Scientist: An arginine on the target sits between an aspartate and two hydrophobic side chains of our 64-residue minibinder. What else makes up that site?

The target is a DUF3800 domain-containing protein from the Terrabacteria group: MRTAYVDESEPGGGLDHTVYVLAAVVITSEESESARAAIRDATPRRMRKLHWYEALRAQRISWLDLLRRAVEVVVVRYDGAAARVERRRRHCLERLVWELERHAVDRLVLESRGRAGDDGDRSMLDALRRRGVGRRIRHEHIRGEDEPLTALADLACGAHMAGYDRAVDATVILVN

The starting binder is: MESELERKLRLFADRMASRVSDAELDRALVDFYLSYRNNGGNGASAEEFADKWARRARRLRRRR

The two are predicted to dock like this:
């Protein structure tokens, strides 16, 4: 079984309405506990969770090695006309689900954005299923604090935003 | 606490910090990490890699 853990990034703290990023890190069931252990071992005791923007440069780069545990890293970037965040996210999520299905992903784990945001994601995913996209993928929303593996998606987002895609062997897809 | 990879990256960054711009440092760190990864940790020392990288960067800047 393959599970995709997803995180998002909005450049400029959300002030740049022309860009949006979703990153997915695909982990097998067989690798999951080993990856959780590696994340815990790499997390400084002063931190509650690995987070790209709370680390110094050398530490950030060392964390990229954790992404080698993934069978795929997929980054979908919206870079186009200015739009509301939900429209930019929809473009990214639609393409991401299509890509994940091609990578035999069975589960899609999204970090909760509150009830309204989660309902919006569900509506987008339901619409995709009616179009025949992602019918085999079951989705769920979780709290990031409940799943260490979401840190890998955070690292993938951070790496992409810093220009380190080649260090993580990421598949980068542009949408507009 | 600090892994071997993290230590090597820190030493490399320290050696590069006065020799290159911030943008160059990011590229150099990624290059060093990839060298480390691709050679199973047996690549050039942080010092040797830093000296080679900085020298190459100076050559490229001089041609422009």
């Amino acid at each position: 079984m393959r599970t995709a853990y997803v995180d998002e990034s909005e450049p400029g703290g959300g002030l740049d309405h022309t860009v949006y990023v979703l990153a997915a890190v695909v982990i097998t069931s067989e690798e999951s506990e080993s990856a959780r252990a590696a994340i815990r071992d790499a997390t400084p005791r002063r931190m509650r969770k690995l987070h790209w923007y709370e680390a110094l440069r050398a530490q950030r780069i060392s964390w990229l090695d954790l992404l080698r545990r993934a069978v795929e890293v997929v980054v979908v970037r919206y870079d186009g006309a200015a739009a509301r965040v939900e429209r930019r996210r929809r473009h990214c999520l639609e393409r991401l689900v299509w890509e994940l299905e091609r990578h035999a992903v069975d589960r899609l784990v999204l970090e909760s954005r509150g009830r309204a945001g989660d309902d919006g994601d569900r509506s987008m995913l339901d619409a995709l299923r009616r179009r025949g996209v992602g019918r085999r993928i079951r989705h769920e929303h979780i709290r990031g604090e409940d799943e260490p593996l979401t840190a890998l998606a955070d690292l993938a987002c951070g790496a992409h935003m810093a220009g380190y895609d080649r260090a993580v062997d990421a598949t980068v897809i542009l949408v507009n | 606490m600090e892994s071997e990879l993290e230590r090597k990256l820190r030493l490399f960054a320290d050696r590069m910090a006065s020799r290159v711009s911030d943008a160059e440092l990011d590229r150099a760190l990624v290059d060093f990490y990839l060298s480390y990864r691709n050679n199973g940790g047996n690549g050039a020392s942080a010092e040797e890699f830093a000296d080679k990288w900085a020298r190459r960067a100076r050559r490229l800047r001089r041609r422009r």

Colleague: That is Arg166. Binder helix 2 runs past it and the target's Arg57, Ile61, Tyr164 and Ala167, while helix 1 lies along target residues from Ala58 to Asp65. Every residue we discuss numbered below 57 is the binder's, and the rest are the target's. All structures and binding effects here come from computation, not measurement.

Scientist: Leu9 rests against Ala58, Ile61 and Ser62, and Asp31 forms a salt bridge with Arg166. Would L9M with D31T disrupt binding?

Colleague: Yes, binding is predicted to be badly disrupted, and the mutant has no reliable placement. Flexible methionine may fit less snugly, and threonine lacks the charge for the bridge, but either edit could be responsible.

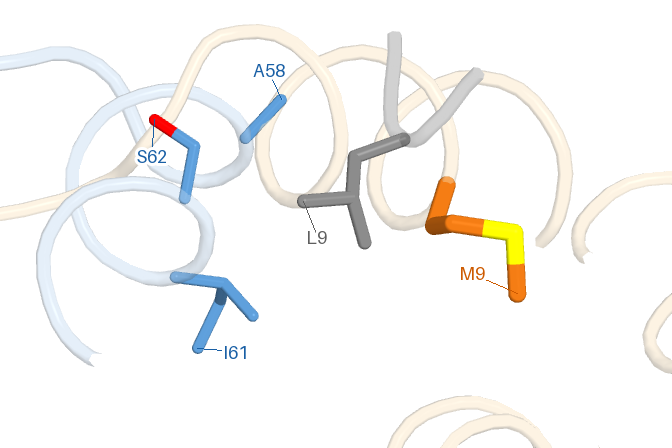
L9M overlaid on the earlier pose, with the old side chain gray, the new one orange, and target Ala58, Ile61 and Ser62 blue. Here and below, any dashes link polar atoms that lie close in one sampled model; the text goes by what most predictions agree on, which may be fewer bonds.

Scientist: Val30 packs against Tyr164 and Arg166. Summarise the binding consequence of V30A.

Colleague: Reduced binding is predicted, with an uncertain pose. Alanine's single methyl group probably covers too little of that surface.

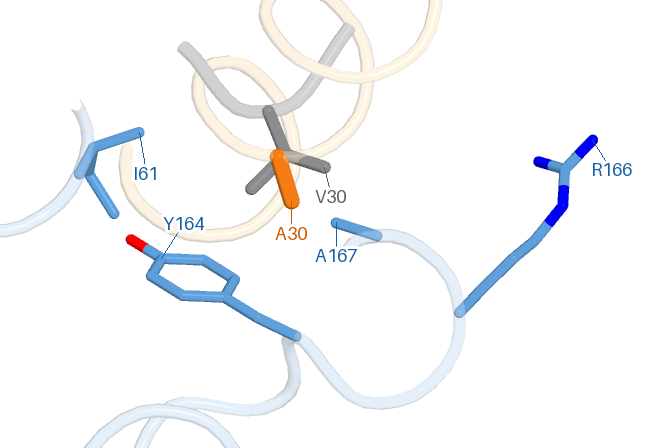
V30A with target Ile61, Tyr164, Arg166 and Ala167.

Scientist: Tyr33 lies against Ile61, Asp65 and Ala167 and hydrogen-bonds to Asp65. Could Y33I weaken the interaction?

Colleague: Yes, it is expected to weaken it greatly, and no convincing complex emerges. Isoleucine is hydrophobic, but this spot likely needs the broad ring, the hydroxyl or both.

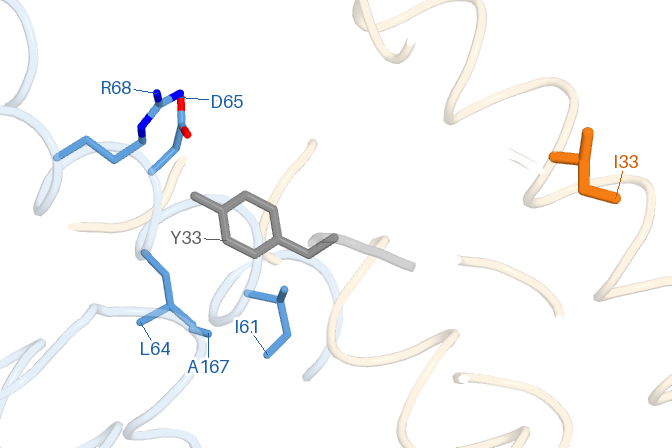
Y33I overlaid on the earlier pose, near target Ile61, Asp65 and Ala167.

Scientist: Asp22 only grazes Arg57. Arg37 pairs with Asp169, hydrogen-bonds to the Ala167 backbone and leans on Arg68 despite their like charges. Might the mutant with D22E and R37Q bind more poorly?

Colleague: Yes, poorer binding is expected, and the pose is unsettled. Neutral glutamine cannot keep the Asp169 salt bridge, a plausible cause, though D22E may contribute.

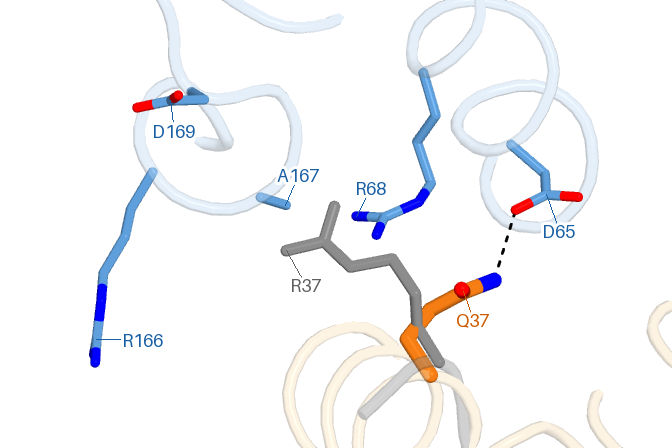
R37Q with target Arg68, Ala167 and Asp169.

Scientist: Arg27 makes only glancing contact with Arg166. Would R27D disrupt binding?

Colleague: No, it enhances predicted binding, so this mutant becomes the incumbent, the design that further edits build on. Asp27 hydrogen-bonds through its backbone to Arg166. Val30 also gains contact with Ala167, while Asp26 loses its packing against Arg57. Swapping a positive charge for a negative one beside Arg166 probably turns repulsion into attraction.

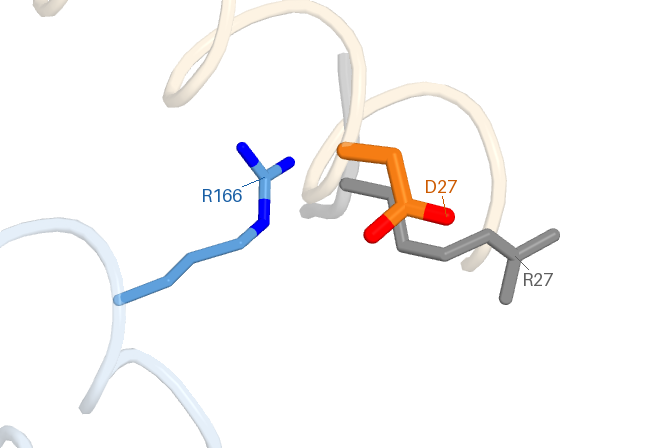
R27D beside target Arg166.

Scientist: Arg10 just brushes Ala58. Summarise the binding consequence of R10V.

Colleague: Sharply reduced binding is predicted. Val10 does pack against Ala58, but Arg37 trades its bonds to Ala167 and Asp169 for a salt bridge with Asp65. Valine suits helices less well than arginine and may shift how the binder sits.

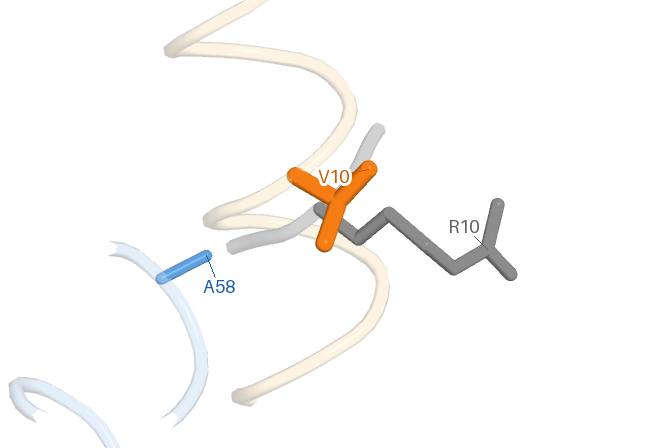
R10V beside target Ala58.

Scientist: In the incumbent, Arg37 still reaches Arg68, Asp169 and the Ala167 backbone. Could R37K weaken the interaction?

Colleague: Yes, a large weakening is predicted, with no dependable pose. Lysine keeps the charge, which suggests that arginine's reach and its flat, hydrogen-bonding guanidinium group matter too.

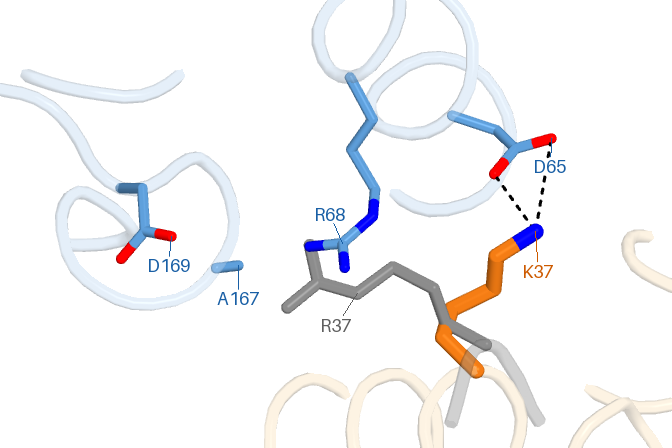
R37K with target Asp65, Arg68, Ala167 and Asp169.

Scientist: Leu29 sits against Arg57 and Ile61. Might the L29S mutant bind more poorly?

Colleague: No, it is expected to bind better, and L29S joins R27D in the incumbent. Ser29 hardly reaches either residue, so the contacts do not explain the gain. Perhaps a small polar side chain eases crowding beside Arg57.

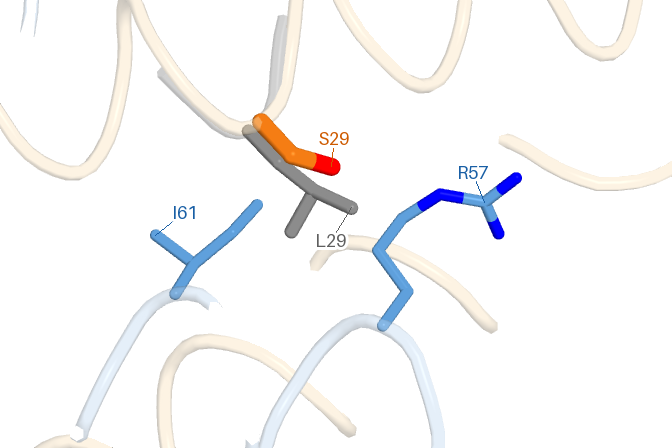
L29S with target Arg57 and Ile61.

Scientist: Glu6 lies against Ala58 and Gln59. Would E6Y disrupt binding?

Colleague: Yes, modelled binding is severely disrupted, and the binder's position becomes unclear. The ring may be too bulky there, or the lost negative charge may matter near so many target arginines.

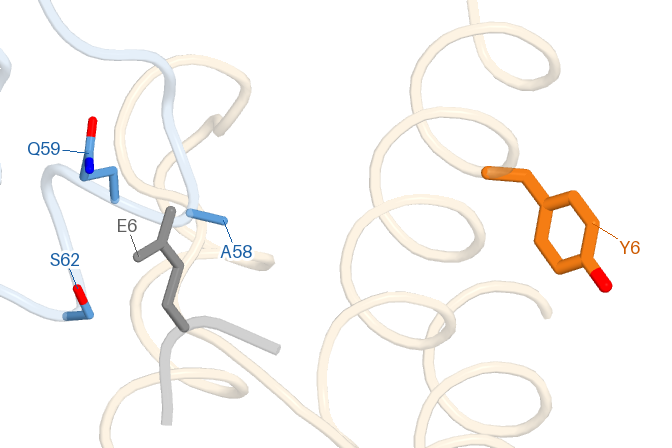
E6Y overlaid on the earlier pose, near target Ala58, Gln59 and Ser62.

Scientist: Asp26 forms a salt bridge with Arg57, and both packs against and hydrogen-bonds to Tyr164. Leu34 only skims Arg166 and Ala167. Summarise the consequence of D26N with L34P.

Colleague: Greatly reduced binding is predicted, without a trustworthy pose. Asparagine gives up the charge facing Arg57, and proline probably distorts helix 2. Their effects cannot be separated here.

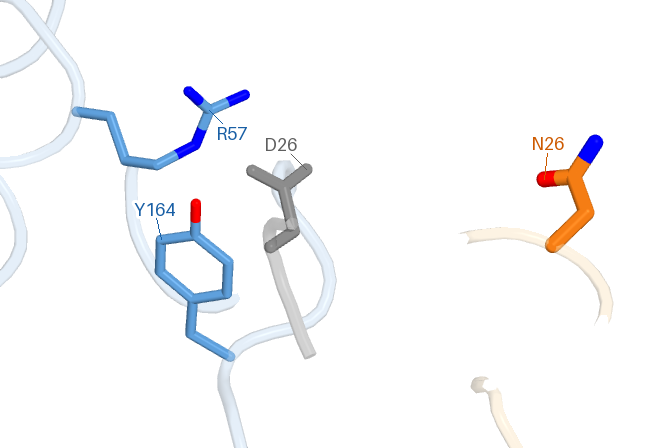
D26N overlaid on the earlier pose, near target Arg57 and Tyr164.

Scientist: Leu9 covers Ala58, Ile61 and Ser62, with Arg10 at the edge of Ala58. Could L9V with R10V weaken the interaction?

Colleague: Yes, it is computed to be far weaker, and no clear arrangement emerges. Valine may be too short at position 9, but R10V alone already carries a large predicted penalty, so this says little about L9V.

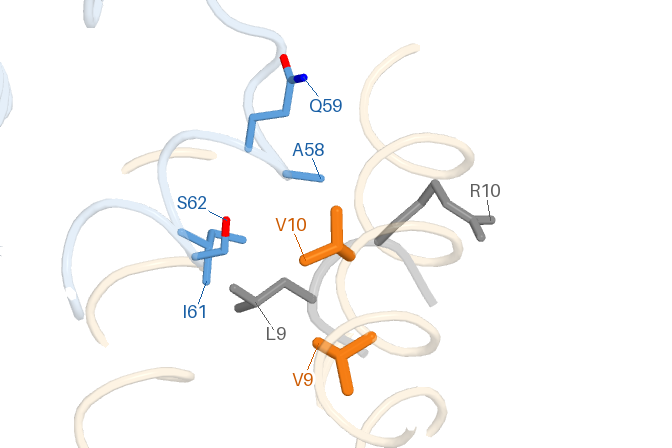
L9V and R10V with target Ala58, Gln59, Ile61 and Ser62.

Scientist: Ala46, in helix 3, has no consistent contact with the target. Might the A46P mutant bind more poorly?

Colleague: No, binding is expected to be similar, and the incumbent stays. Pro46 makes no lasting contact either, though Arg37 loses its hydrogen bond to Ala167. Proline may be tolerated because this position lies off the interface, probably near the start of its helix.

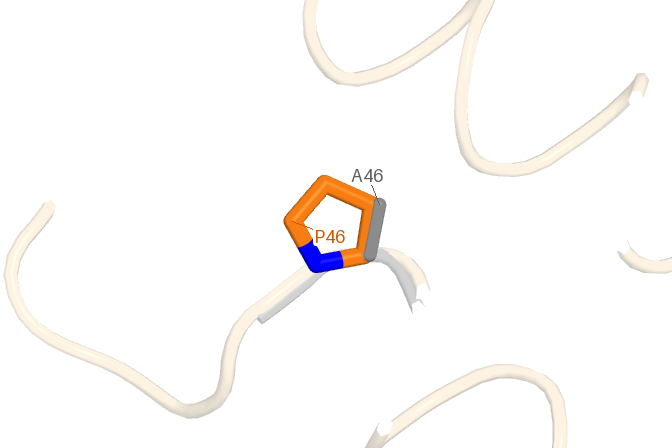
A46P, with no target residue close enough to draw.

Scientist: The backbone of Asp27 hydrogen-bonds to Arg166. Would D27G disrupt binding?

Colleague: Yes, heavy disruption is predicted, and the mutant cannot be placed reliably. Glycine still has the backbone atoms for that bond, but it removes the negative charge and likely loosens helix 2.

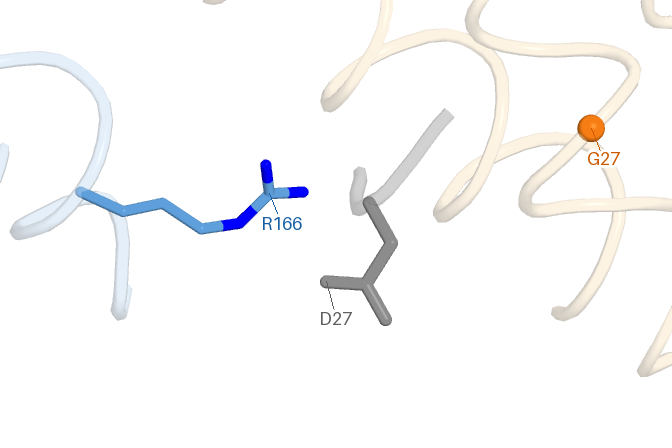
D27G overlaid on the earlier pose, beside target Arg166.

Scientist: Back to Arg10 and its faint contact with Ala58. Summarise the binding consequence of R10S.

Colleague: Reduced binding is predicted, though less severely than with valine. Ser10 touches Ala58 just as lightly, so the contacts offer no explanation. Both replacements favor helices less than arginine does, which hints at a role in supporting the binder's fold.

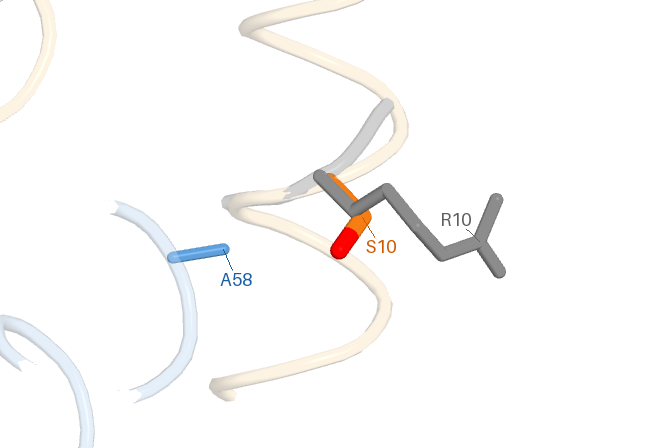
R10S beside target Ala58.

Scientist: Val30 now nestles against Tyr164, Arg166 and Ala167. Could V30D weaken the interaction?

Colleague: Yes, a much weaker interaction is expected, with no settled pose. Although Arg166 is close, burying a carboxylate in this patch probably costs more than any charge attraction returns.

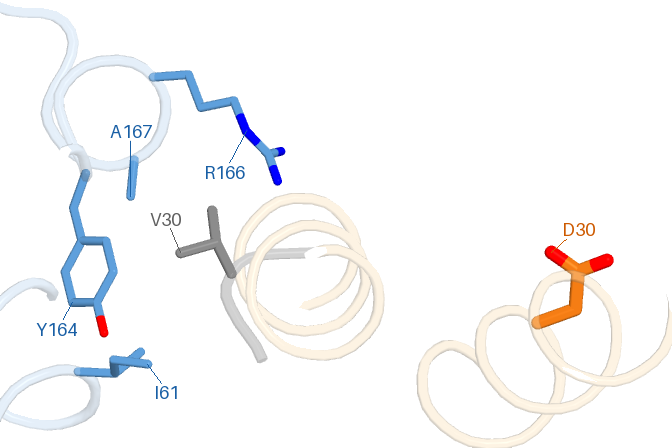
V30D overlaid on the earlier pose, near target Ile61, Tyr164, Arg166 and Ala167.

Scientist: Met1, in a loop, has no stable target contact, while Val30 meets Tyr164, Arg166 and Ala167. Might the mutant with M1P and V30I bind more poorly?

Colleague: No, it is predicted to bind better, and both edits enter the incumbent. Pro1 stays free of the target, while Ile30 keeps valine's contacts and also reaches Ile61. Fuller hydrophobic packing is a likely reason, consistent with the alanine and aspartate results, but neither edit appears alone.

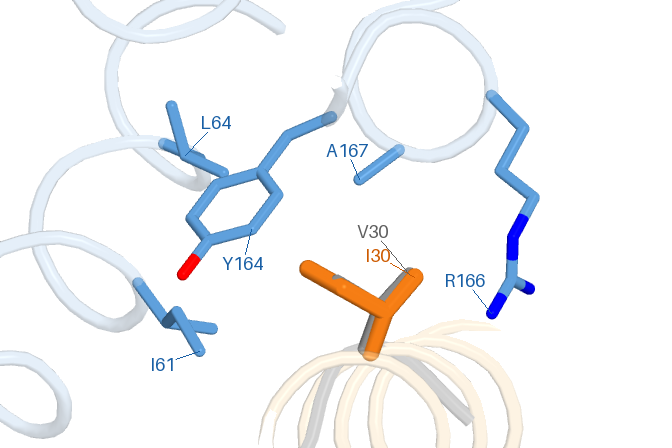
V30I with target Ile61, Leu64, Tyr164, Arg166 and Ala167.

Scientist: Which design is best overall?

Colleague: The one carrying M1P, R27D, L29S and V30I: PESELERKLRLFADRMASRVSDAELDDASIDFYLSYRNNGGNGASAEEFADKWARRARRLRRRR

It is predicted to bind far better than the starting design. Its interface is modelled with confidence, and Asp27 now joins Asp31 in forming a salt bridge with Arg166.

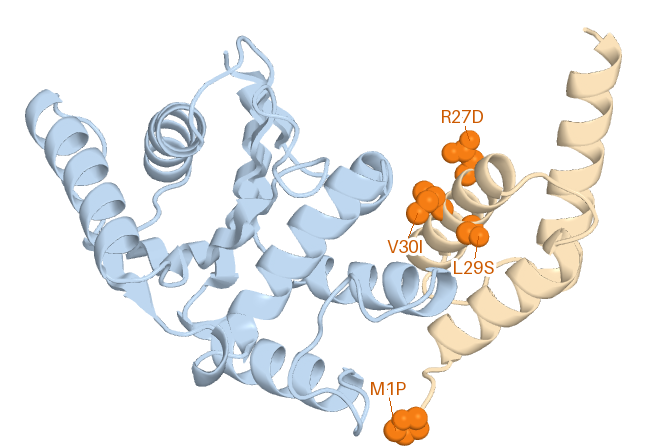
The whole final complex, with the target pale blue, the binder pale orange and side chains that differ from the start as orange spheres.

Scientist: So what does this target want from a binder?

Colleague: The predictions favor a helix with a hydrophobic centre and acidic side chains facing the target's arginines: Asp26 for Arg57, and Asp27 and Asp31 for Arg166. Position 30 suits a branched hydrophobic residue, with isoleucine spanning Ile61 and Tyr164. Position 33 prefers tyrosine, which covers Ile61 and bonds to Asp65, and position 37 prefers arginine, even over lysine, to engage Ala167 and Asp169. Position 29 does better with serine than with leucine. On helix 1, Leu5, Glu6 and Leu9 supply the packing, and Arg10 is worth keeping despite its slight contact. The case for Leu5 rests on the structure alone, and those for Leu9, Asp26 and Asp31 add only paired edits.

The predictions argue against arginine or glycine at 27, alanine or aspartate at 30, tyrosine at 6, poor helix formers at 10 and, less certainly, proline within helix 2.